# An antibody Fv against a Weissella STAS-like domain

The binder covers a stretch of target surface where a strand runs into an exposed loop and then a helix. The target is a STAS-like domain-containing protein from Weissella, and the sequence shown may be just one domain of it.

Target: MYNTITVKVADVINSEVAVTNSDALVLFDEIKSNIDKQTVSVLDFSNIKTLTTAFLNLSIGNLYSIAEPDVLSKFVRINPNAIKPLQYEKVVEVIQNAKQKRSGNN

Starting antibody Fv: VH: EVQLVESGGGLVQPGGSLRLSCAASGFTISSYWMHWVRQAPGKGLEWVASIYSGSGDTYYADSVKGRFTISADTSKNTAYLQMNSLRAEDTAVYYCARTHSSDTDPNYFGYWGQGTLVTVSS VL: DIQMTQSPSSLSASVGDRVTITCRASQSILDFLAWYQQKPGKAPKLLIYSATTLQSGVPSRFSGSRSGTDFTLTISSLQPEDFATYYCQQLIFNRGTFGEGTKVEIK

Here is the predicted structure of the unmutated complex.
């Protein structure tokens, strides 16, 4: 029903190293822009050699401060066949932690 | 209408080779992931190999890696499974399958052929 | 590889019974799970994809659900044509695995 676009992380940040705050915010802005257009972002981590939890917290985790989890589950998807298992584990952990922070886990 | 027709099965001795074909109609194979799935007599389903011929990406089960090669000829709209160094445990009905949709995700096997029997026996 | 532990391996049921089949993934696969039906001598048929979405042409008595890494196929009122073997399947990280299958037999 909604338009879908592949978001190749390495292309969006113009790097194979996903570690810096500035690159994380570029990815965040791309995904946010797609959400605003009601376009589904399918994240593709091909060619990413280094991926940090800090990068993921600022790019993906930070989306939970601007949208509800049910909205994000619709508009932000991961291609599980374009990501390494250890990278996937980091993404899942970041999402779980971001959801807990929203529920007032203070 | 989407159709997949496997051919090339038969009896072969251990150590032998065989090439399976999956002739596709009703869609263009370069737009979809194609899979081979096998089923030994009286046993469950086992994924064997996948190809997205639009990009050339291929993946294999550990049990066949190095012995089997999946390929496609887009001009003939046909996928292939080249099976070398065959073993008795490769005896199975081999099914060709296509993904449910044309996205880049190989997850769901929406369309299946009738299968072709491969028997590896001395 | 991600293991799909399917249970039961077989069950006997009567027409009209509610039947439940489960699969457990050895790690998170989100909703990337399919259910297939296979009748003797026939190719498998896709019933449910994305854990809960019914494939076109599949009767509404079939449904799927997910709780974490536990997945369930339910047949709300078993019909004579539903006696078959059922398989769950995932294919993430470019490597596919099927559950061992559940044979549903007439009591």
């Amino acid at each position: 029903m909604y338009n879908t676009i592949t978001v190749k992380v390495a292309d969006v940040i113009n790097s194979e190293v996903a570690v810096t705050n500035s690159d994380a915010l570029v990815l965040f802005d791309e995904i946010k822009s797609n959400i605003d257009k009601q376009t589904v972002s399918v994240l593709d981590f091909s060619n990413i050699k280094t991926l940090t939890t800090a990068f993921l917290n600022l790019s993906i985790g930070n989306l939970y401060s601007i949208a509800e989890p049910d909205v994000l589950s619709k508009f932000v998807r991961i291609n599980p066949n374009a990501i390494k298992p250890l990278q996937y584990e980091k993404v899942v952990e970041v999402i779980q932690n971001a959801k807990q922070k929203r529920s007032g886990n203070n | 209408e989407v159709q997949l027709v496997e051919s090339g099965g038969g009896l072969v001795q251990p150590g032998g080779s065989l090439r399976l074909s999956c002739a596709a109609s009703g869609f263009t194979i370069s737009s979809y992931w194609m899979h081979w799935v096998r089923q030994a007599p009286g046993k469950g389903l086992e994924w064997v190999a996948s190809i997205y011929s639009g990009s050339g990406d291929t993946y294999y089960a550990d049990s066949v890696k190095g012995r089997f090669t999946i390929s496609a000829d887009t001009s003939k709209n046909t996928a292939y499974l080249q099976m070398n160094s065959l073993r008795a445990e490769d005896t199975a009905v081999y099914y060709c399958a296509r993904t449910h949709s044309s996205d880049t995700d190989p997850n769901y096997f929406g369309y299946w052929g009738q299968g072709t029997l491969v028997t590896v026996s001395s | 590889d991600i293991q799909m532990t399917q249970s039961p391996s077989s069950l006997s049921a009567s027409v009209g019974d509610r039947v439940t089949i489960t699969c457990r993934a050895s790690q998170s696969i989100l909703d990337f799970l399919a259910w297939y039906q296979q009748k003797p001598g026939k190719a498998p048929k896709l019933l449910i994809y994305s854990a809960t979405t019914l494939q076109s042409g599949v009767p509404s008595r079939f449904s799927g659900s997910r709780s974490g890494t536990d997945f369930t196929l339910t047949i709300s009122s078993l019909q004579p044509e539903d006696f078959a073997t059922y398989y769950c399947q995932q294919l993430i990280f470019n490597r596919g695995t099927f559950g061992e299958g559940t044979k549903v037999e007439i009591k």

All structures here are computational predictions, and every effect is calculated from the modelled interface rather than measured. Binder residues are labelled heavy or light and numbered sequentially along each chain, while unlabelled residues belong to the target. Each round is compared with the parent sequence, the best design so far.

## The light chain and the target loop

Round 1 makes heavy S55D and light F32H/L91M, and computed binding goes down. In the parent, light F32 rests against P80, the backbone of light L91 hydrogen-bonds to N81, and heavy S55 has no lasting contact. The variant cannot be placed reliably, so its contacts are unknown. Histidine may be a poorer partner for the nonpolar proline ring, but any of the replacements could be responsible.

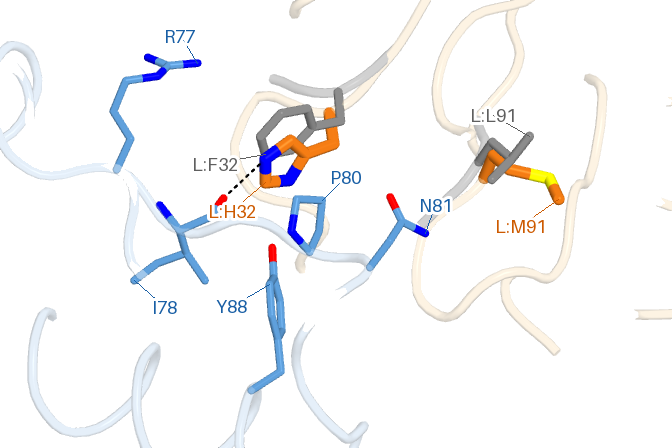
Light F32H/L91M near R77, P80, N81 and Y88, with old side chains gray, new ones orange and target residues blue. These views use one predicted model apiece and draw its polar contacts as dashes; the discussion ignores those that don't recur across predictions.

Light I92L/F93W, in round 2, is predicted to be strongly deleterious. In the parent's CDR-L3, light I92 contacts P80, while light F93 hydrogen-bonds through its backbone to P80 and N81 and lays its ring against P85 and Y88. The variant has no dependable binding geometry. A bulkier ring or a shifted branch point could displace that backbone.

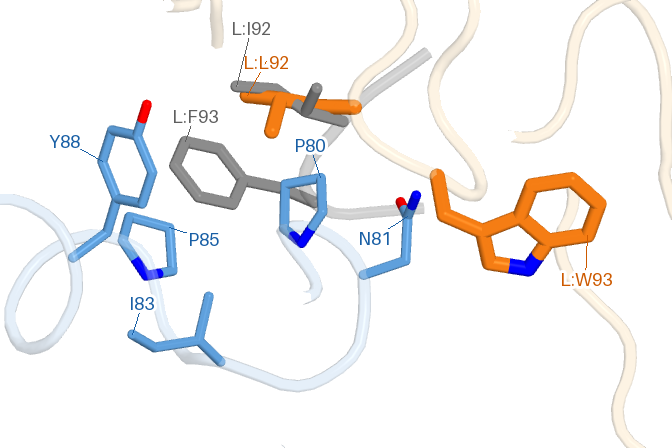
Light I92L/F93W, overlaid on the parent pose, beside P80, N81, P85 and Y88.

Round 3 combines heavy P106S with light I29W/N94Y, and computed binding falls sharply. Heavy P106 and light N94 both meet N81 in the parent, the latter with hydrogen bonds, whereas light I29 only grazes Y88. Changing two neighbours of N81 and adding a large tryptophan to CDR-L1 leaves the placement uncertain, with no single cause evident.

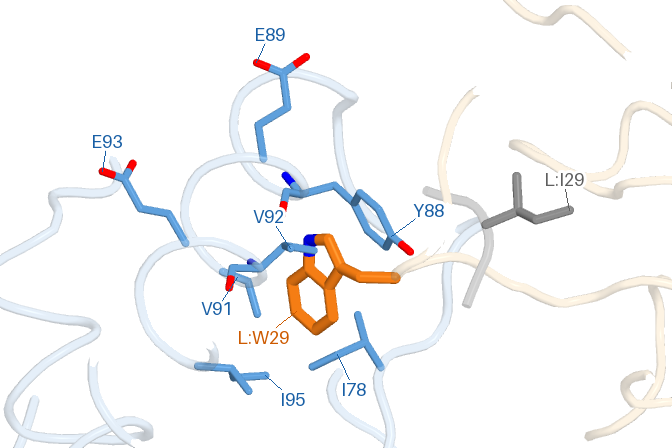
Light I29W, overlaid on the parent pose, near Y88, V91 and V92.

With light D31P/F32Y/I92L in round 4, computed binding again drops steeply. Proline removes the charge that light D31 uses in its salt bridge to R77, and it restricts the backbone. The other replacements alter side chains touching P80. No trustworthy complex emerges to separate these effects.

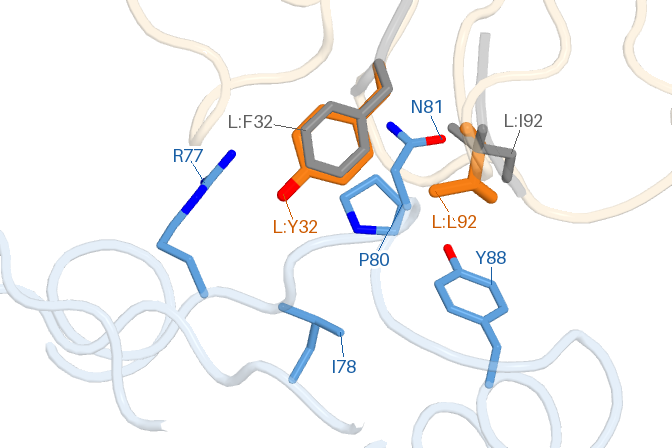
Light F32Y/I92L, overlaid on the parent pose, around P80, N81 and Y88.

## CDR-H3 beside N79 and N81

Round 5, heavy D103S/T104D/P106N, is predicted to be neutral. Heavy N106 keeps the proline's contact with N81 and adds a hydrogen bond. Heavy D104 brushes T6 as well as N79, and heavy 103 stays out of steady contact. An exposed hydrogen bond may gain little because it replaces one to water. The parent is retained.

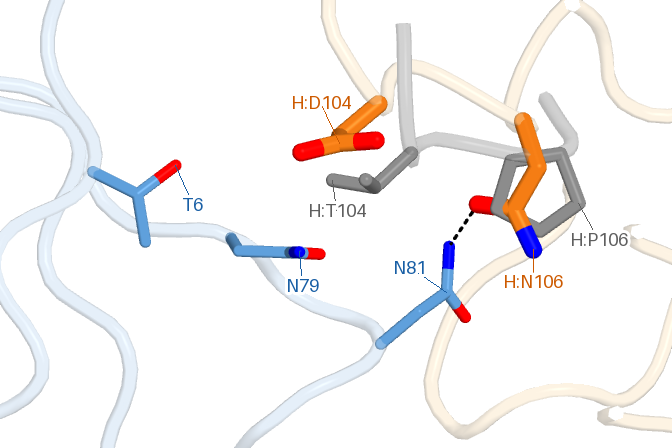
Heavy T104D/P106N beside T6, N79 and N81.

## CDR-L1 and CDR-L3 at the loop and helix

In round 6, light L30F/F93W/N94K is predicted to be highly deleterious. In the parent, light L30 and F93 both lean on Y88, and light N94 bonds to N81. Enlarging both neighbours of Y88 might crowd the helix, although the modelled complex is too uncertain to show this.

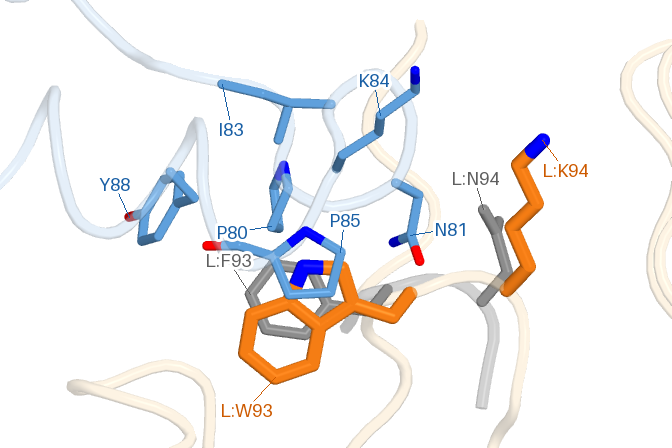
Light F93W/N94K near P80, N81, P85 and Y88.

Computed binding also falls far in round 7, with light L30I/F93W, and no convincing pose is found. Isoleucine preserves the size and nonpolar character of the leucine against Y88. Suspicion therefore rests on the tryptophan, now shared by three failed variants, though it never appears alone.

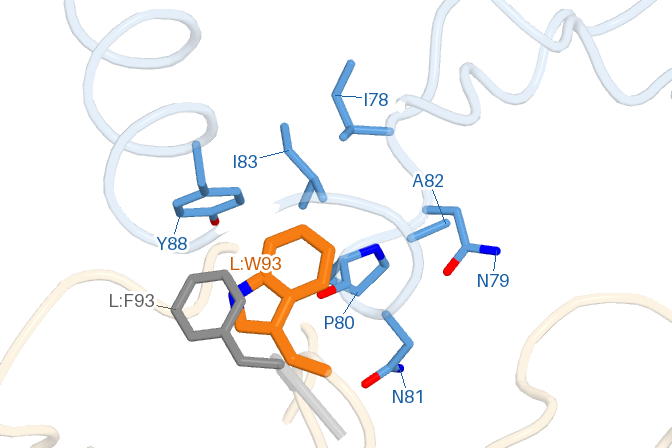
Light F93W, overlaid on the parent pose, among P80, N81, I83 and Y88.

Round 8 brings light S28E/D31S/F93T and a large loss of computed binding. Light S28 only skims Y88 in the parent, but the other replacements remove the charge facing R77 and the ring facing P85 and Y88. The variant's position is unresolved. Together with the tryptophan results, this suggests that light 93 needs something close to phenylalanine in size.

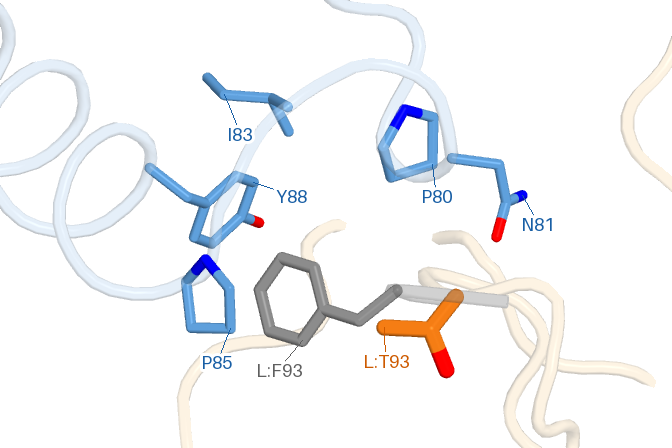
Light F93T, overlaid on the parent pose, near P80, N81, P85 and Y88.

Light L30K/N94R, in round 9, is predicted to be severely deleterious. Lysine puts a charge where leucine covers Y88, and arginine replaces the small amide beside N81. Without a reliable pose, the cost of burying a charge against the helix remains only a plausible explanation.

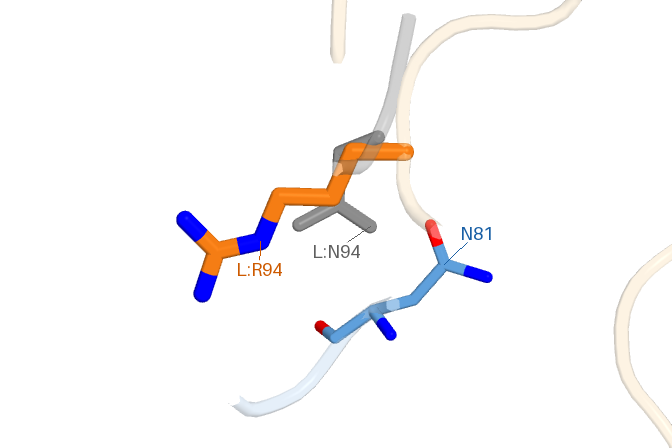
Light N94R beside N81.

## The heavy loops and their surroundings

Round 10 makes heavy G54S/S102P/D103S, and computed binding goes up. None of these positions holds a steady target contact before or after, so direct contacts do not explain the gain. Proline might restrain CDR-H3 in a useful shape. This variant becomes the parent sequence.

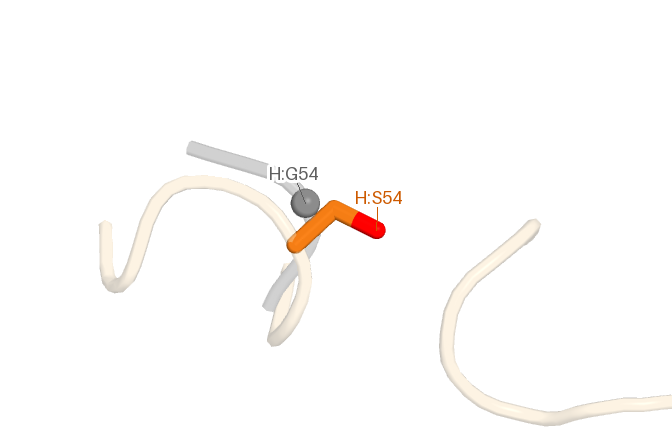
Heavy G54S, with no target residue close enough to be drawn.

Heavy N107D with light L30S/I92L, in round 11, is predicted to be strongly deleterious. In the parent, heavy N107 hydrogen-bonds to N81, light L30 meets Y88, and light I92 touches P80 and Y88. Aspartate lacks asparagine's side-chain hydrogen-bond donor, and serine offers little nonpolar surface. The pose is uncertain, as in each earlier variant containing light I92L.

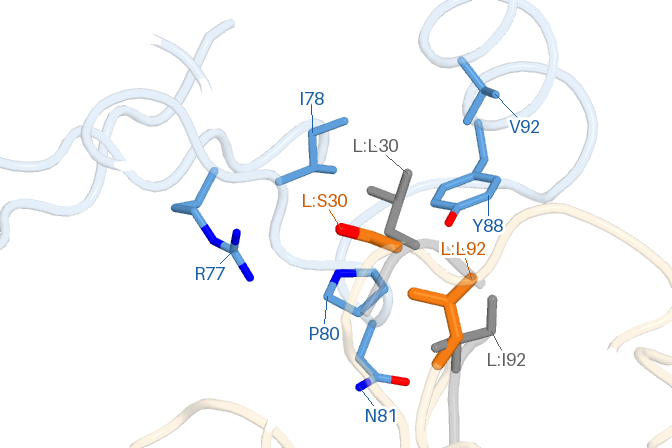
Light L30S/I92L, overlaid on the parent pose, near P80, Y88 and V92.

Round 12 introduces heavy P106D/N107V, which is predicted to be beneficial. Locally, contact shrinks: heavy D106 no longer holds against N81, and heavy V107 trades a hydrogen bond for a faint touch on P80 and N81. Elsewhere, heavy S103 gains a hydrogen bond to R77, and heavy D105 contacts V42 and forms a salt bridge with R77, while light D31 loses its own. CDR-H3 seems to rearrange toward the strands. Both replacements carry forward.

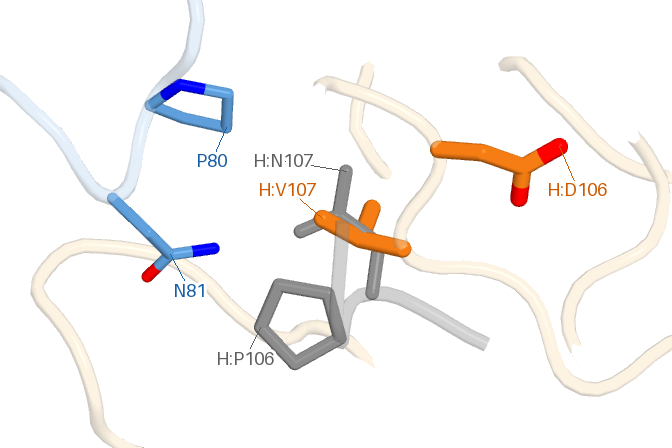
Heavy P106D/N107V next to P80 and N81.

## CDR-H3 at R77

In round 13, heavy S103D/V107N/G110D sends computed binding sharply down. In the parent, heavy S103 bonds to R77, heavy V107 lightly touches the target loop, and heavy G110 makes no steady contact. The variant cannot be positioned with confidence. Aspartate should suit an arginine partner, so the loss may come from the other replacements disturbing the shape of CDR-H3.

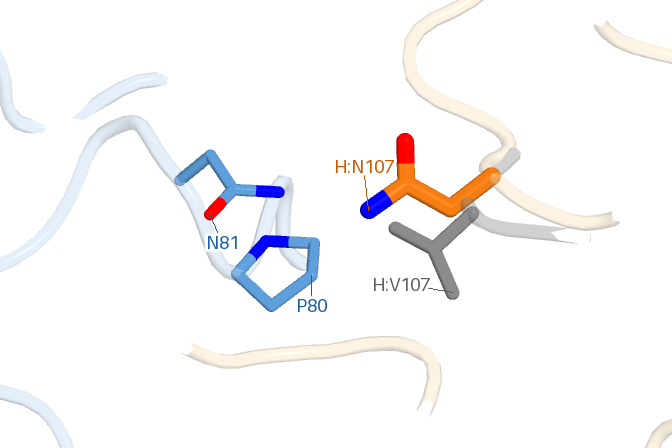
Heavy V107N, overlaid on the parent pose, beside P80 and N81.

Round 14 pairs heavy S103D with light N94R, and computed binding rises. Heavy D103 turns the hydrogen bond to R77 into a salt bridge and also meets T4. Light R94 keeps the backbone bond to N81 and adds close contact with it. The credit is shared, and both enter the parent sequence. Each appeared in an earlier failure, and heavy D103 originally had no steady contact, so their value evidently depends on context.

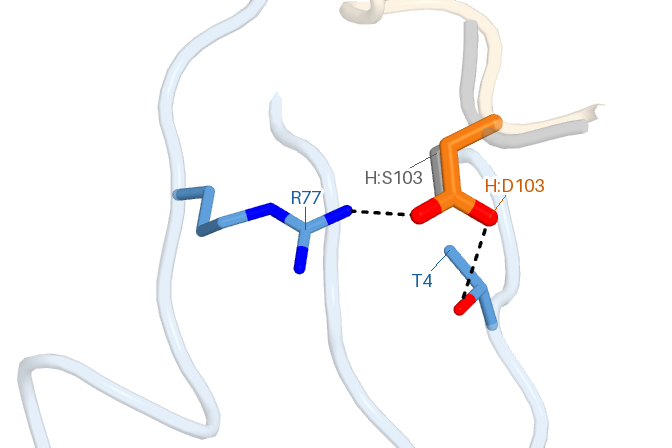
Heavy S103D facing T4 and R77.

Heavy D103S/F109L with light F32T, in round 15, is predicted to be very deleterious, and its pose is unreliable. It removes the charge facing R77 and the ring against P80, and shrinks heavy F109, which has no regular target contact. Since earlier parents tolerate heavy S103, losing the aromatic side chains may be the larger problem.

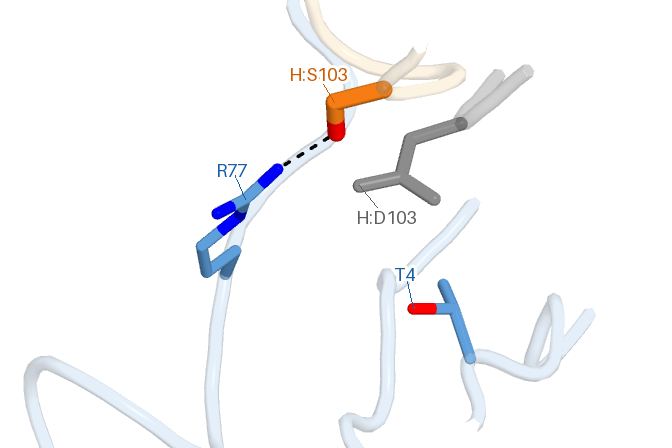
Heavy D103S near T4 and R77.

## CDR-L1 against Y88

Round 16, light L30F/F32Y/R94K, is predicted to be beneficial. Light F30 touches V92 as well as Y88. Light Y32 keeps the P80 contact, reaches Y88, and hydrogen-bonds to both Y88 and the backbone of I78. Tyrosine plausibly suits this site by supplying a ring and a hydroxyl together. Light K94 retains only the backbone bond to N81. All three carry forward, although each also occurs in an earlier unsuccessful combination.

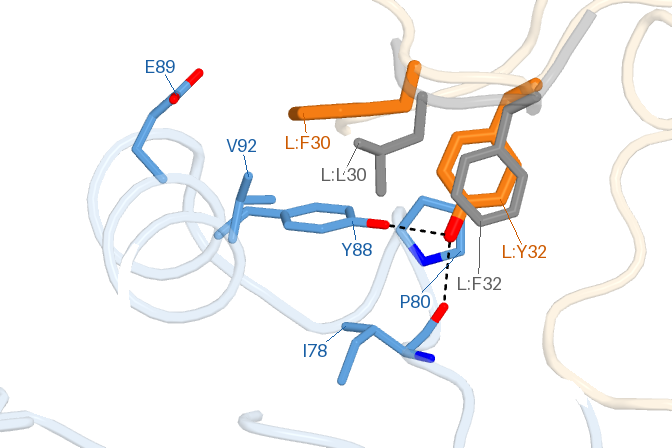
Light L30F/F32Y among I78, P80, Y88 and V92.

With light F30L/K94R in round 17, computed binding goes down. Leucine still reaches Y88 and V92, and arginine adds contact and a hydrogen bond at N81, but light Y32 loses its bond to Y88. Light F30 may help hold that arrangement, though its role cannot be separated from that of light K94. The parent stands.

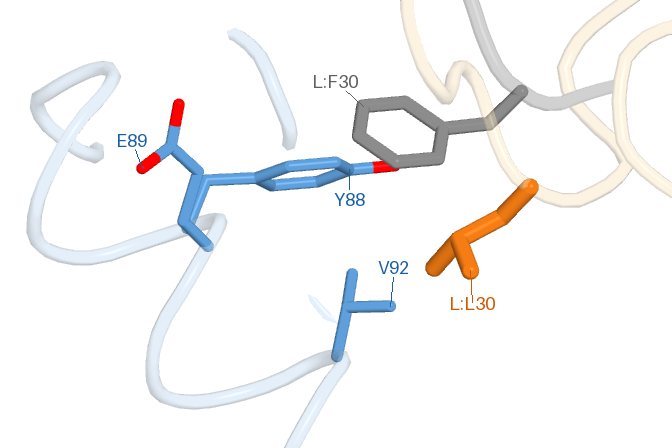
Light F30L beside Y88, E89 and V92.

## What the target asks of a binder

The best design comes from round 16, with predicted binding far above that of the start. It carries heavy G54S/S102P/P106D/N107V and light L30F/F32Y/N94K.

Final sequence: VH: EVQLVESGGGLVQPGGSLRLSCAASGFTISSYWMHWVRQAPGKGLEWVASIYSSSGDTYYADSVKGRFTISADTSKNTAYLQMNSLRAEDTAVYYCARTHSPDTDDVYFGYWGQGTLVTVSS VL: DIQMTQSPSSLSASVGDRVTITCRASQSIFDYLAWYQQKPGKAPKLLIYSATTLQSGVPSRFSGSRSGTDFTLTISSLQPEDFATYYCQQLIFKRGTFGEGTKVEIK

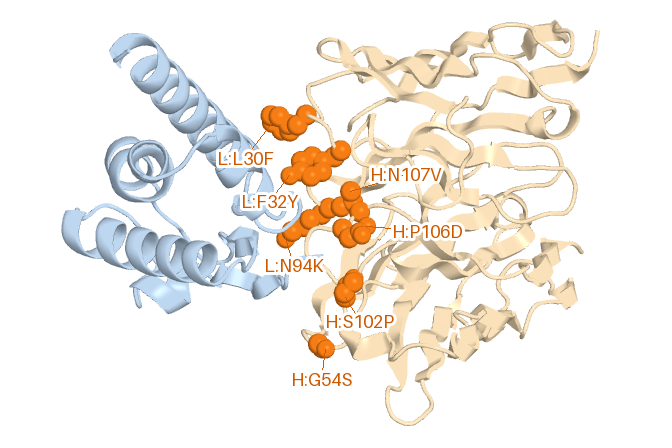
The final complex, with the target pale blue, the binder pale orange and side chains that differ from the start as orange spheres.

At the target loop, the predictions favor backbone hydrogen bonds from light L91, F93 and K94 to N81, and from light F93 to P80. Light I92 rests on P80, and heavy Y59 also engages N81. Along the helix they favor aromatic side chains: light F93 against P85 and Y88, light F30 against Y88 and V92, and light Y32 linking I78, P80 and Y88.

On the strands, the predictions favor acidic heavy D103 and D105 around R77, with the small polar heavy T104 bonding to T6 and N79. They disfavor combinations that replace light F93 or I92, put a small polar or charged residue at light 30, or put histidine or threonine at light 32. Because these replacements always come in groups, each preference remains an inference.